The target is a pectinesterase inhibitor domain-containing protein from Turnera subulata.

Target sequence: MSQVALSFSLDRAQSTRSYISKELRATKGKERENLEFCLDQISESVHQLSGSIGEVRVLVSPRTPSADVRRHISNVQSWVSAAMVYVTDCTEGGSPGEKPIKFKGTIMVKLLNVEESICIVLDLFDQYAERYYKP

Starting nanobody, numbered sequentially along the chain: EVQLVESGGGLVQAGGSLRLSCAASGFNVEFFRMTWYRQAPGKEREWVAAIFALGKTYYADSVKGRFTISRDNSKNTVYLQMNSLKPEDTAVYYCNVVIARRSRLLRDYWGQGTQVTVSS

Predicted starting complex, target first:
Amino acid sequence: MSQVALSFSLDRAQSTRSYISKELRATKGKERENLEFCLDQISESVHQLSGSIGEVRVLVSPRTPSADVRRHISNVQSWVSAAMVYVTDCTEGGSPGEKPIKFKGTIMVKLLNVEESICIVLDLFDQYAERYYKP
Amino acid sequence: EVQLVESGGGLVQAGGSLRLSCAASGFNVEFFRMTWYRQAPGKEREWVAAIFALGKTYYADSVKGRFTISRDNSKNTVYLQMNSLKPEDTAVYYCNVVIARRSRLLRDYWGQGTQVTVSS
Repeated sequence: MSQVALSFSLDRAQSTRSYISKELRATKGKERENLEFCLDQISESVHQLSGSIGEVRVLVSPRTPSADVRRHISNVQSWVSAAMVYVTDCTEGGSPGEKPIKFKGTIMVKLLNVEESICIVLDLFDQYAERYYKP
Repeated sequence: EVQLVESGGGLVQAGGSLRLSCAASGFNVEFFRMTWYRQAPGKEREWVAAIFALGKTYYADSVKGRFTISRDNSKNTVYLQMNSLKPEDTAVYYCNVVIARRSRLLRDYWGQGTQVTVSS
């Protein structure tokens, strides 16, 4: 269940990154600077989500020593947590300390969809992790 | 427990340099955006610099070219190199990280700060 939600969030992030890259080609001025920043943030999210998928594959492998399970769970939580933070840089505004940048239309819809999909992963994976730590 | 501990502040003459450190525990700085803020007496806390997991850095206009943020993942530590210091840089400097928790909760973590005083 967590693996499906994680793959979905990565797909949404990659699609959004591609869309923003395309929009940049037709965008100028301050709006372009805002899109460039957001492209950097979504690229960070893609990187983190990709790392989490790799970690989950190791976590669920029957060859993974039981002594390593806690470490792999912690790593997945870190990857997904970081991915969430980076996408919120787009949806809540630009760099920390700068005025909020509010995108509109299709870009904002796509960004909110990515943010929501990552939230679902955080919740599902926390539930998964609790089952494995609590007797 | 997430903890951030700043150090390296002090009194310095205008034009001087200081290097601040932010030692982190309870998470790996490698994965997260790490940020420096500062707060002068009677003013709002203001953003100074940030470093992102892929290495990209951002700076407030007031410090560009004078301050450098960096990270040493093996020591789980973030640095702020401050050169060409001005009296306007006088403030308590804070290290910050934002970590997402379940249920869409984003949590800010702050250190206790380190005082930087630049005399003219």

All complexes described here are computer models, and the binding outcomes are predictions drawn from them, not measurements.

## Step 1: A53N

Problem: What does A53N, in the binder's CDR2, do to the starting design?

Solution: Predicted binding is weaker. A53 hydrogen-bonds through its backbone to target Y86, whereas the variant has no reliable pose. Asparagine may be too large for this close approach. The starting design remains the incumbent, the best design so far.

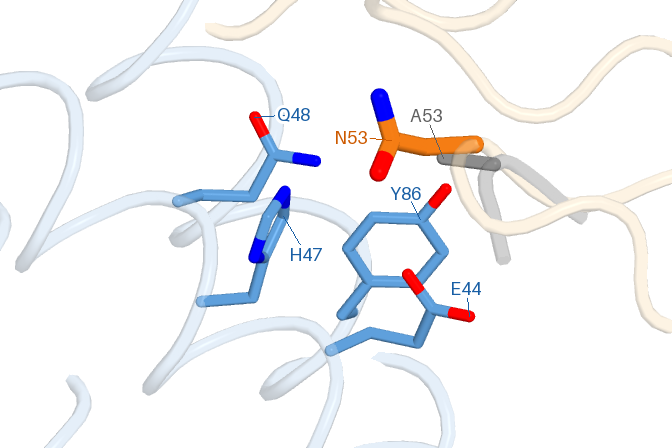
A53N near target E44, H47, Q48 and Y86, with the old side chain gray, the new one orange and target residues blue. Here and below, any dashes link polar atoms that lie close in one sampled model; only those that persist from model to model count as bonds in the text.

## Step 2: L54F

Problem: How does the neighboring CDR2 mutation L54F fare?

Solution: The calculation disfavors it. L54 rests against target E44 and H47 and makes a backbone hydrogen bond to E44. With phenylalanine, the binder's placement becomes uncertain, perhaps because a rigid ring fits this helical surface poorly. L54 stays.

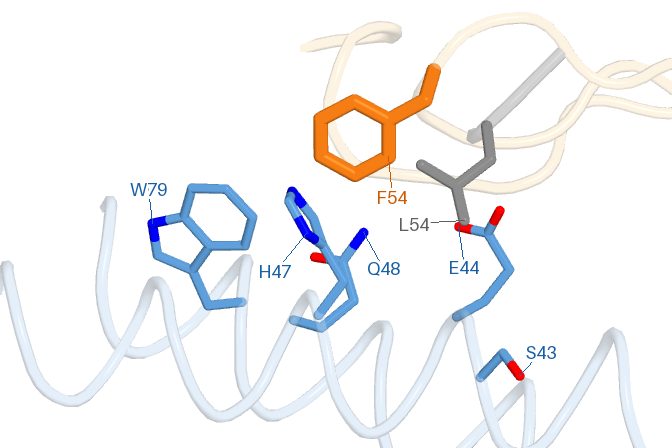
L54F with target E44, H47, Q48 and W79.

## Step 3: R33N

Problem: What follows from R33N in CDR1?

Solution: Predicted affinity is lower. R33 forms a salt bridge with target D89, lies against Y86 and P96, and hydrogen-bonds to Y86 through its backbone. The variant yields no trustworthy pose, plausibly because asparagine lacks arginine's reach and charge. R33 is retained.

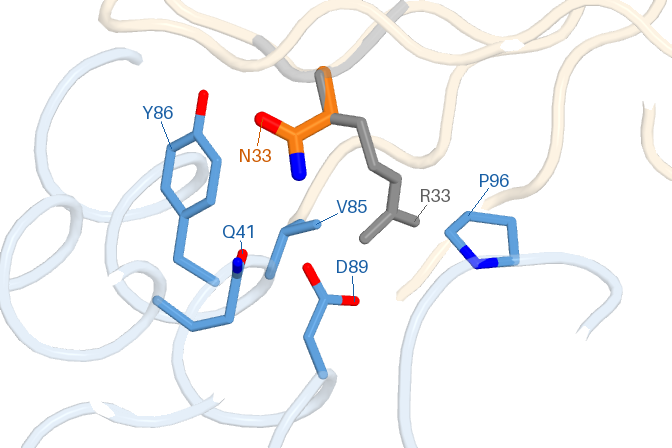
R33N, laid onto the earlier design's pose, with target V85, Y86, D89 and P96.

## Step 4: Y58F

Problem: What is the effect of removing a CDR2 hydroxyl with Y58F?

Solution: The variant is predicted to bind worse. Y58 leans on target F37 and hydrogen-bonds to D40. Phenylalanine keeps the ring, yet the model cannot place the binder with confidence, suggesting that the hydroxyl matters. Y58 stays.

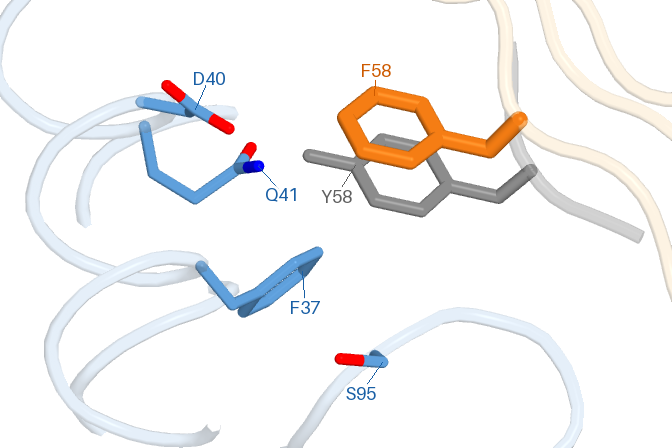
Y58F with target F37, D40 and Q41.

## Step 5: R101Q

Problem: How does the design respond to R101Q in CDR3?

Solution: Predicted binding is essentially unchanged. Both arginine and glutamine only graze target L122, so the charge seems to contribute little here. The incumbent keeps R101.

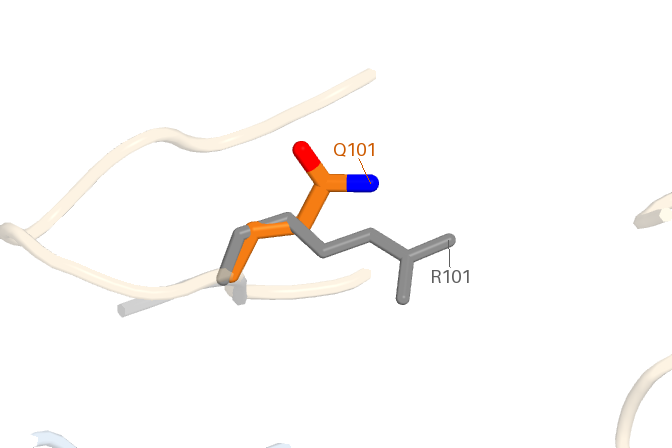
R101Q, with no target residue close enough to be drawn.

## Step 6: A53Y

Problem: What happens with an aromatic residue in CDR2, A53Y?

Solution: The modelled interface deteriorates. A53's backbone hydrogen bond to target Y86 gives way to an uncertain pose, as it does with asparagine. Both results point to limited room, and the mutation is dropped.

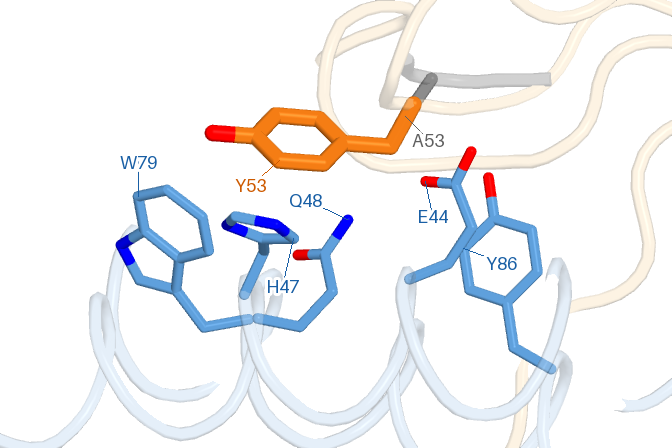
A53Y with target E44, Q48, W79 and Y86.

## Step 7: F31L

Problem: How does F31L in CDR1 compare with the incumbent?

Solution: Predicted affinity is about the same. Like phenylalanine, leucine contacts target S78 and W79, and its backbone adds hydrogen bonds to Q48 and Y86. Meanwhile, binder framework residue W47 loses its hydrogen bond to the target's P96 backbone. The ring appears dispensable, but the incumbent stands.

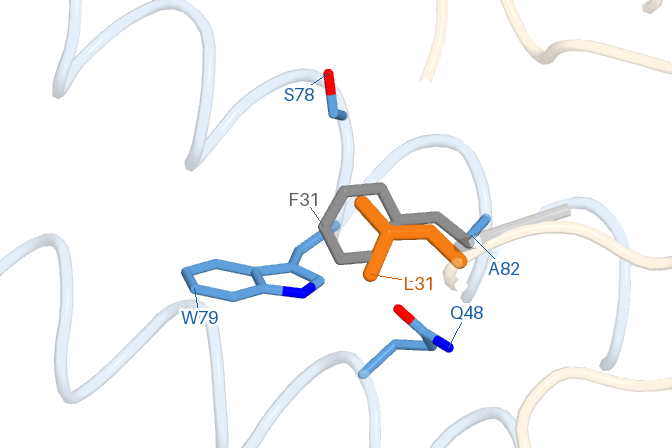
F31L with target Q48, S78, W79 and A82.

## Step 8: F31V

Problem: What does F31V do at the same position?

Solution: Predicted binding is far stronger. Valine preserves the contacts with target S78 and W79 and gains backbone hydrogen bonds to Q48 and Y86, while binder W47 loses its bond to target P96. Leucine makes the same exchanges, so the contacts do not explain the gain. Valine's compact, beta-branched shape may seat the loop better. The F31V design becomes the incumbent.

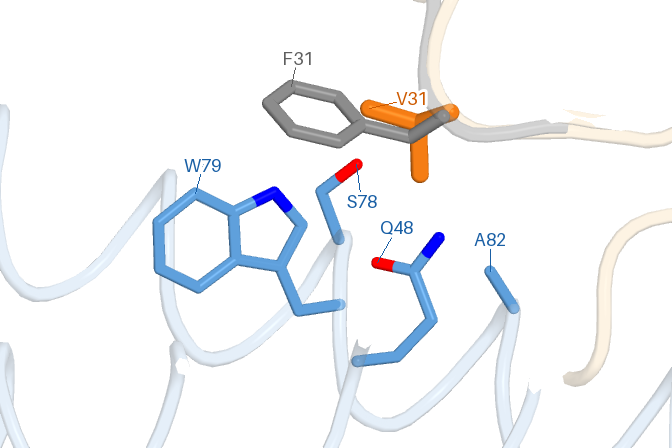
F31V with target Q48, S78, W79 and A82.

## Step 9: R102P

Problem: What comes of adding R102P in CDR3?

Solution: The calculation favors it. In the incumbent, R102 contacts target D123 and D126 and forms a salt bridge with E130. Proline retains only the D126 contact, and binder K56 also loses its salt bridge to target D40. These losses cannot account for the improvement, although proline might stiffen the loop in a useful shape. R102P joins F31V in the incumbent.

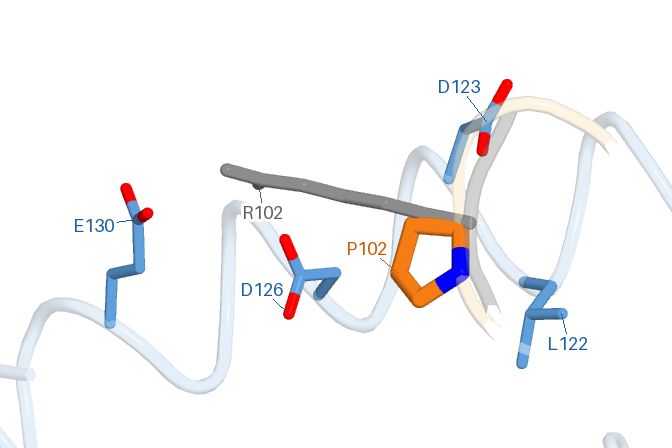
R102P with target D123, D126 and E130.

## Step 10: F32R

Problem: How does a charged residue fare in CDR1, with F32R?

Solution: Predicted affinity falls. F32 covers target S78, S81 and A82, whereas arginine offers just a hydrogen bond to S81. Backbone hydrogen bonds from binder V31 to target Y86 and from binder A53 to target E44 also disappear. This patch of small residues probably suits a broad ring. F32 stays.

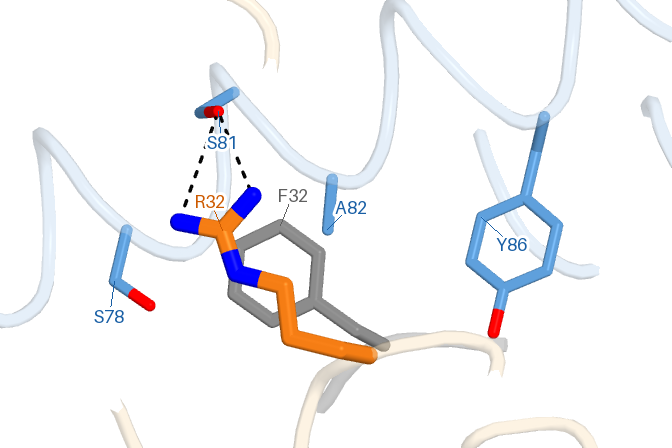
F32R with target S78, S81, A82 and Y86.

## Step 11: A53G

Problem: What results from removing the CDR2 methyl group with A53G?

Solution: The modelled interface improves. Glycine keeps the backbone hydrogen bonds that A53 makes to target E44 and Y86 in the incumbent. Binder K56 regains its salt bridge to target D40, though binder F52 loses contact with target E44. Together with the asparagine and tyrosine results, this suggests a tight site best served by backbone alone. A53G is carried forward with F31V and R102P.

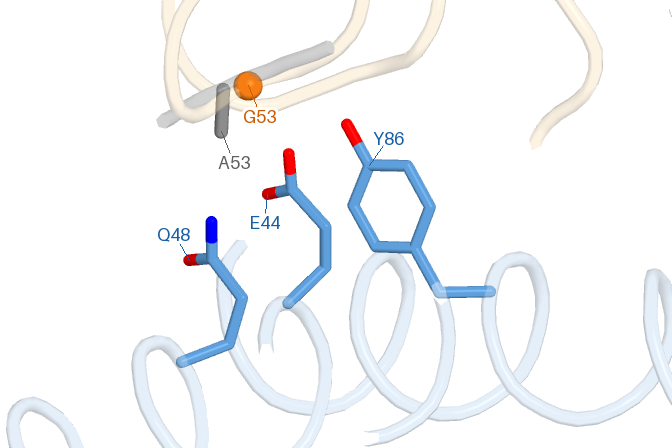
A53G with target E44, Q48 and Y86.

## Step 12: R33L

Problem: What does the hydrophobic CDR1 mutation R33L do?

Solution: The variant is predicted to bind far worse. Leucine keeps arginine's packing and backbone hydrogen bond with target Y86 but loses the D89 salt bridge, and binder V31 loses its bond to Y86. New contacts from binder F52 to target D40 and E44, and from binder R104 to target E115, do not compensate. As with R33N, the missing charge is a likely cause. R33 remains.

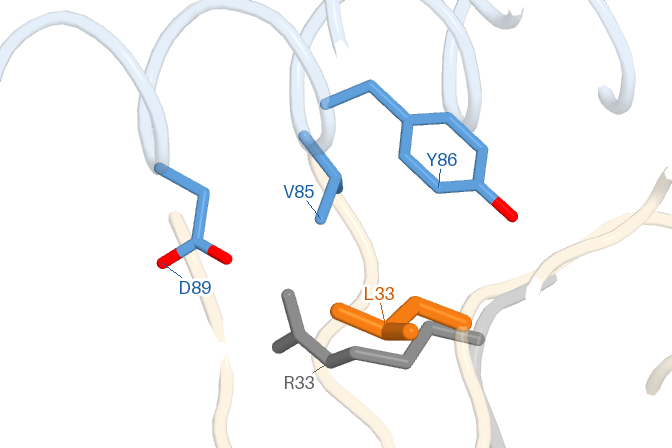
R33L with target V85, Y86 and D89.

## Step 13: G55P

Problem: How does proline fare in CDR2, with G55P?

Solution: Predicted binding weakens. G55 only brushes target E44, and proline makes no consistent contact. So small a change explains little, but proline may distort the turn that positions binder G53 and L54. The incumbent keeps G55.

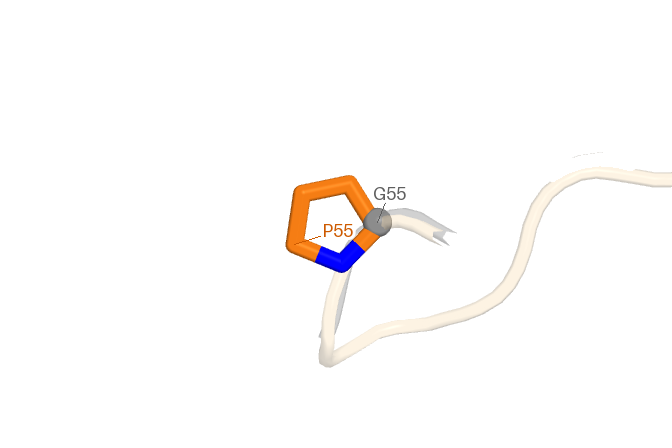
G55P, with no target residue close enough to be drawn.

## Step 14: F32P

Problem: What is the outcome of F32P in CDR1?

Solution: It is disfavored by the calculation. F32's packing against target S78, S81 and A82 dwindles to glancing contacts with A82 and Y86, although binder F52 gains contacts with target D40 and E44. Both replacements at position 32 give up the ring's coverage, which probably explains their results. F32 is kept.

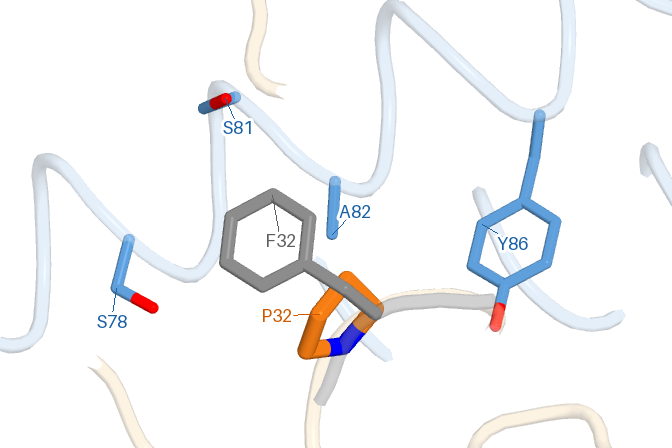
F32P with target S78, S81, A82 and Y86.

## Step 15: R104G

Problem: What happens when R104G removes a CDR3 side chain?

Solution: Predicted affinity hardly changes. R104 forms salt bridges with target E115 and E116 and rests on C119, while glycine merely skims M84 and C119. These bridges seem to add little, perhaps because water competes for the charges. The incumbent retains R104.

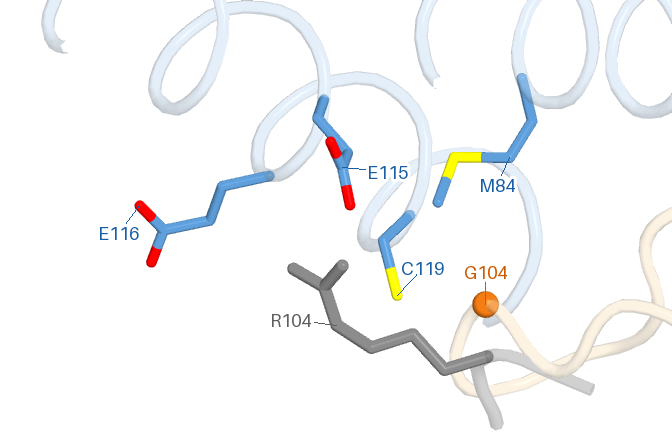
R104G with target M84, E115, E116 and C119.

## Step 16: A100S

Problem: What does adding a hydroxyl to CDR3 with A100S do?

Solution: Predicted binding is weaker. Alanine and serine both contact target S81 and M84 and make a backbone hydrogen bond to S81, so the contacts leave the difference unexplained. A hydroxyl may be costly to bury beside methionine. A100 stays.

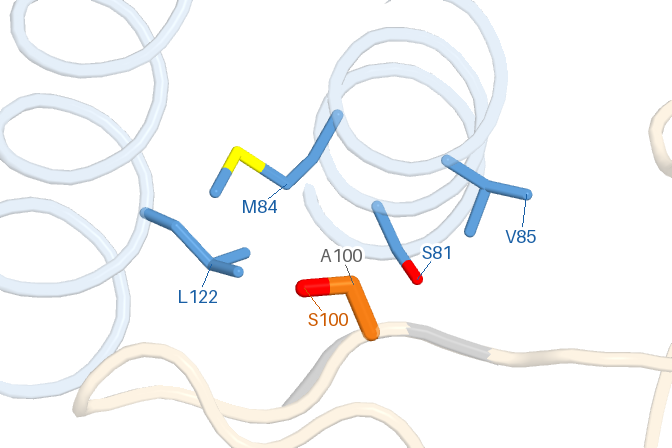
A100S with target S81, M84, V85 and L122.

## What the target wants

The best design combines F31V, A53G and R102P. It has a confidently modelled interface and is predicted to bind far better than the starting nanobody.

Its sequence is: EVQLVESGGGLVQAGGSLRLSCAASGFNVEVFRMTWYRQAPGKEREWVAAIFGLGKTYYADSVKGRFTISRDNSKNTVYLQMNSLKPEDTAVYYCNVVIARPSRLLRDYWGQGTQVTVSS

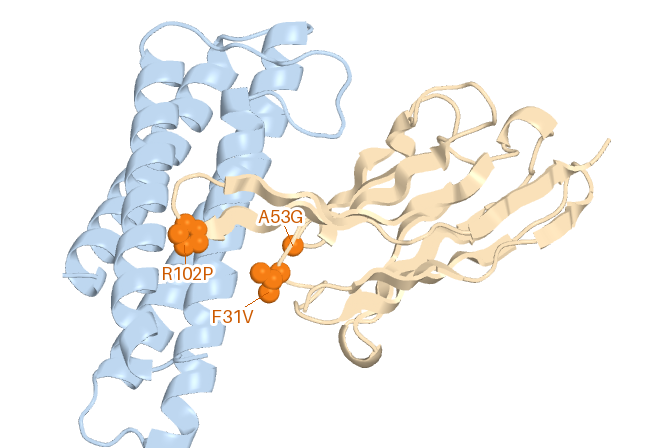
The final complex, with the target pale blue, the binder pale orange and the side chains that differ from the start as orange spheres.

The predictions favor a binder whose CDR1 and CDR2 fit closely against the target's helices around Y86, which hydrogen-bonds to the backbones of binder V31, R33 and G53. In CDR1, they favor compact valine at 31 beside target W79, phenylalanine at 32 over S78, S81 and A82, and arginine at 33 to pair with D89. In CDR2, they favor glycine at 53 and 55, leucine at 54 against target E44 and H47, and tyrosine at 58 to reach D40 with its hydroxyl.

In CDR3, the calculation prefers alanine at 100 against target M84 and proline at 102 beside D126, while the arginines at 101 and 104 each appear replaceable. Salt bridges therefore need to be judged individually: the one to target D89 seems central, and those to E115, E116 and E130 seem optional.

The predictions argue against added bulk at binder positions 53 and 54, proline at 32 or 55, arginine at 32, serine at 100, and loss of the charge at 33 or the hydroxyl at 58.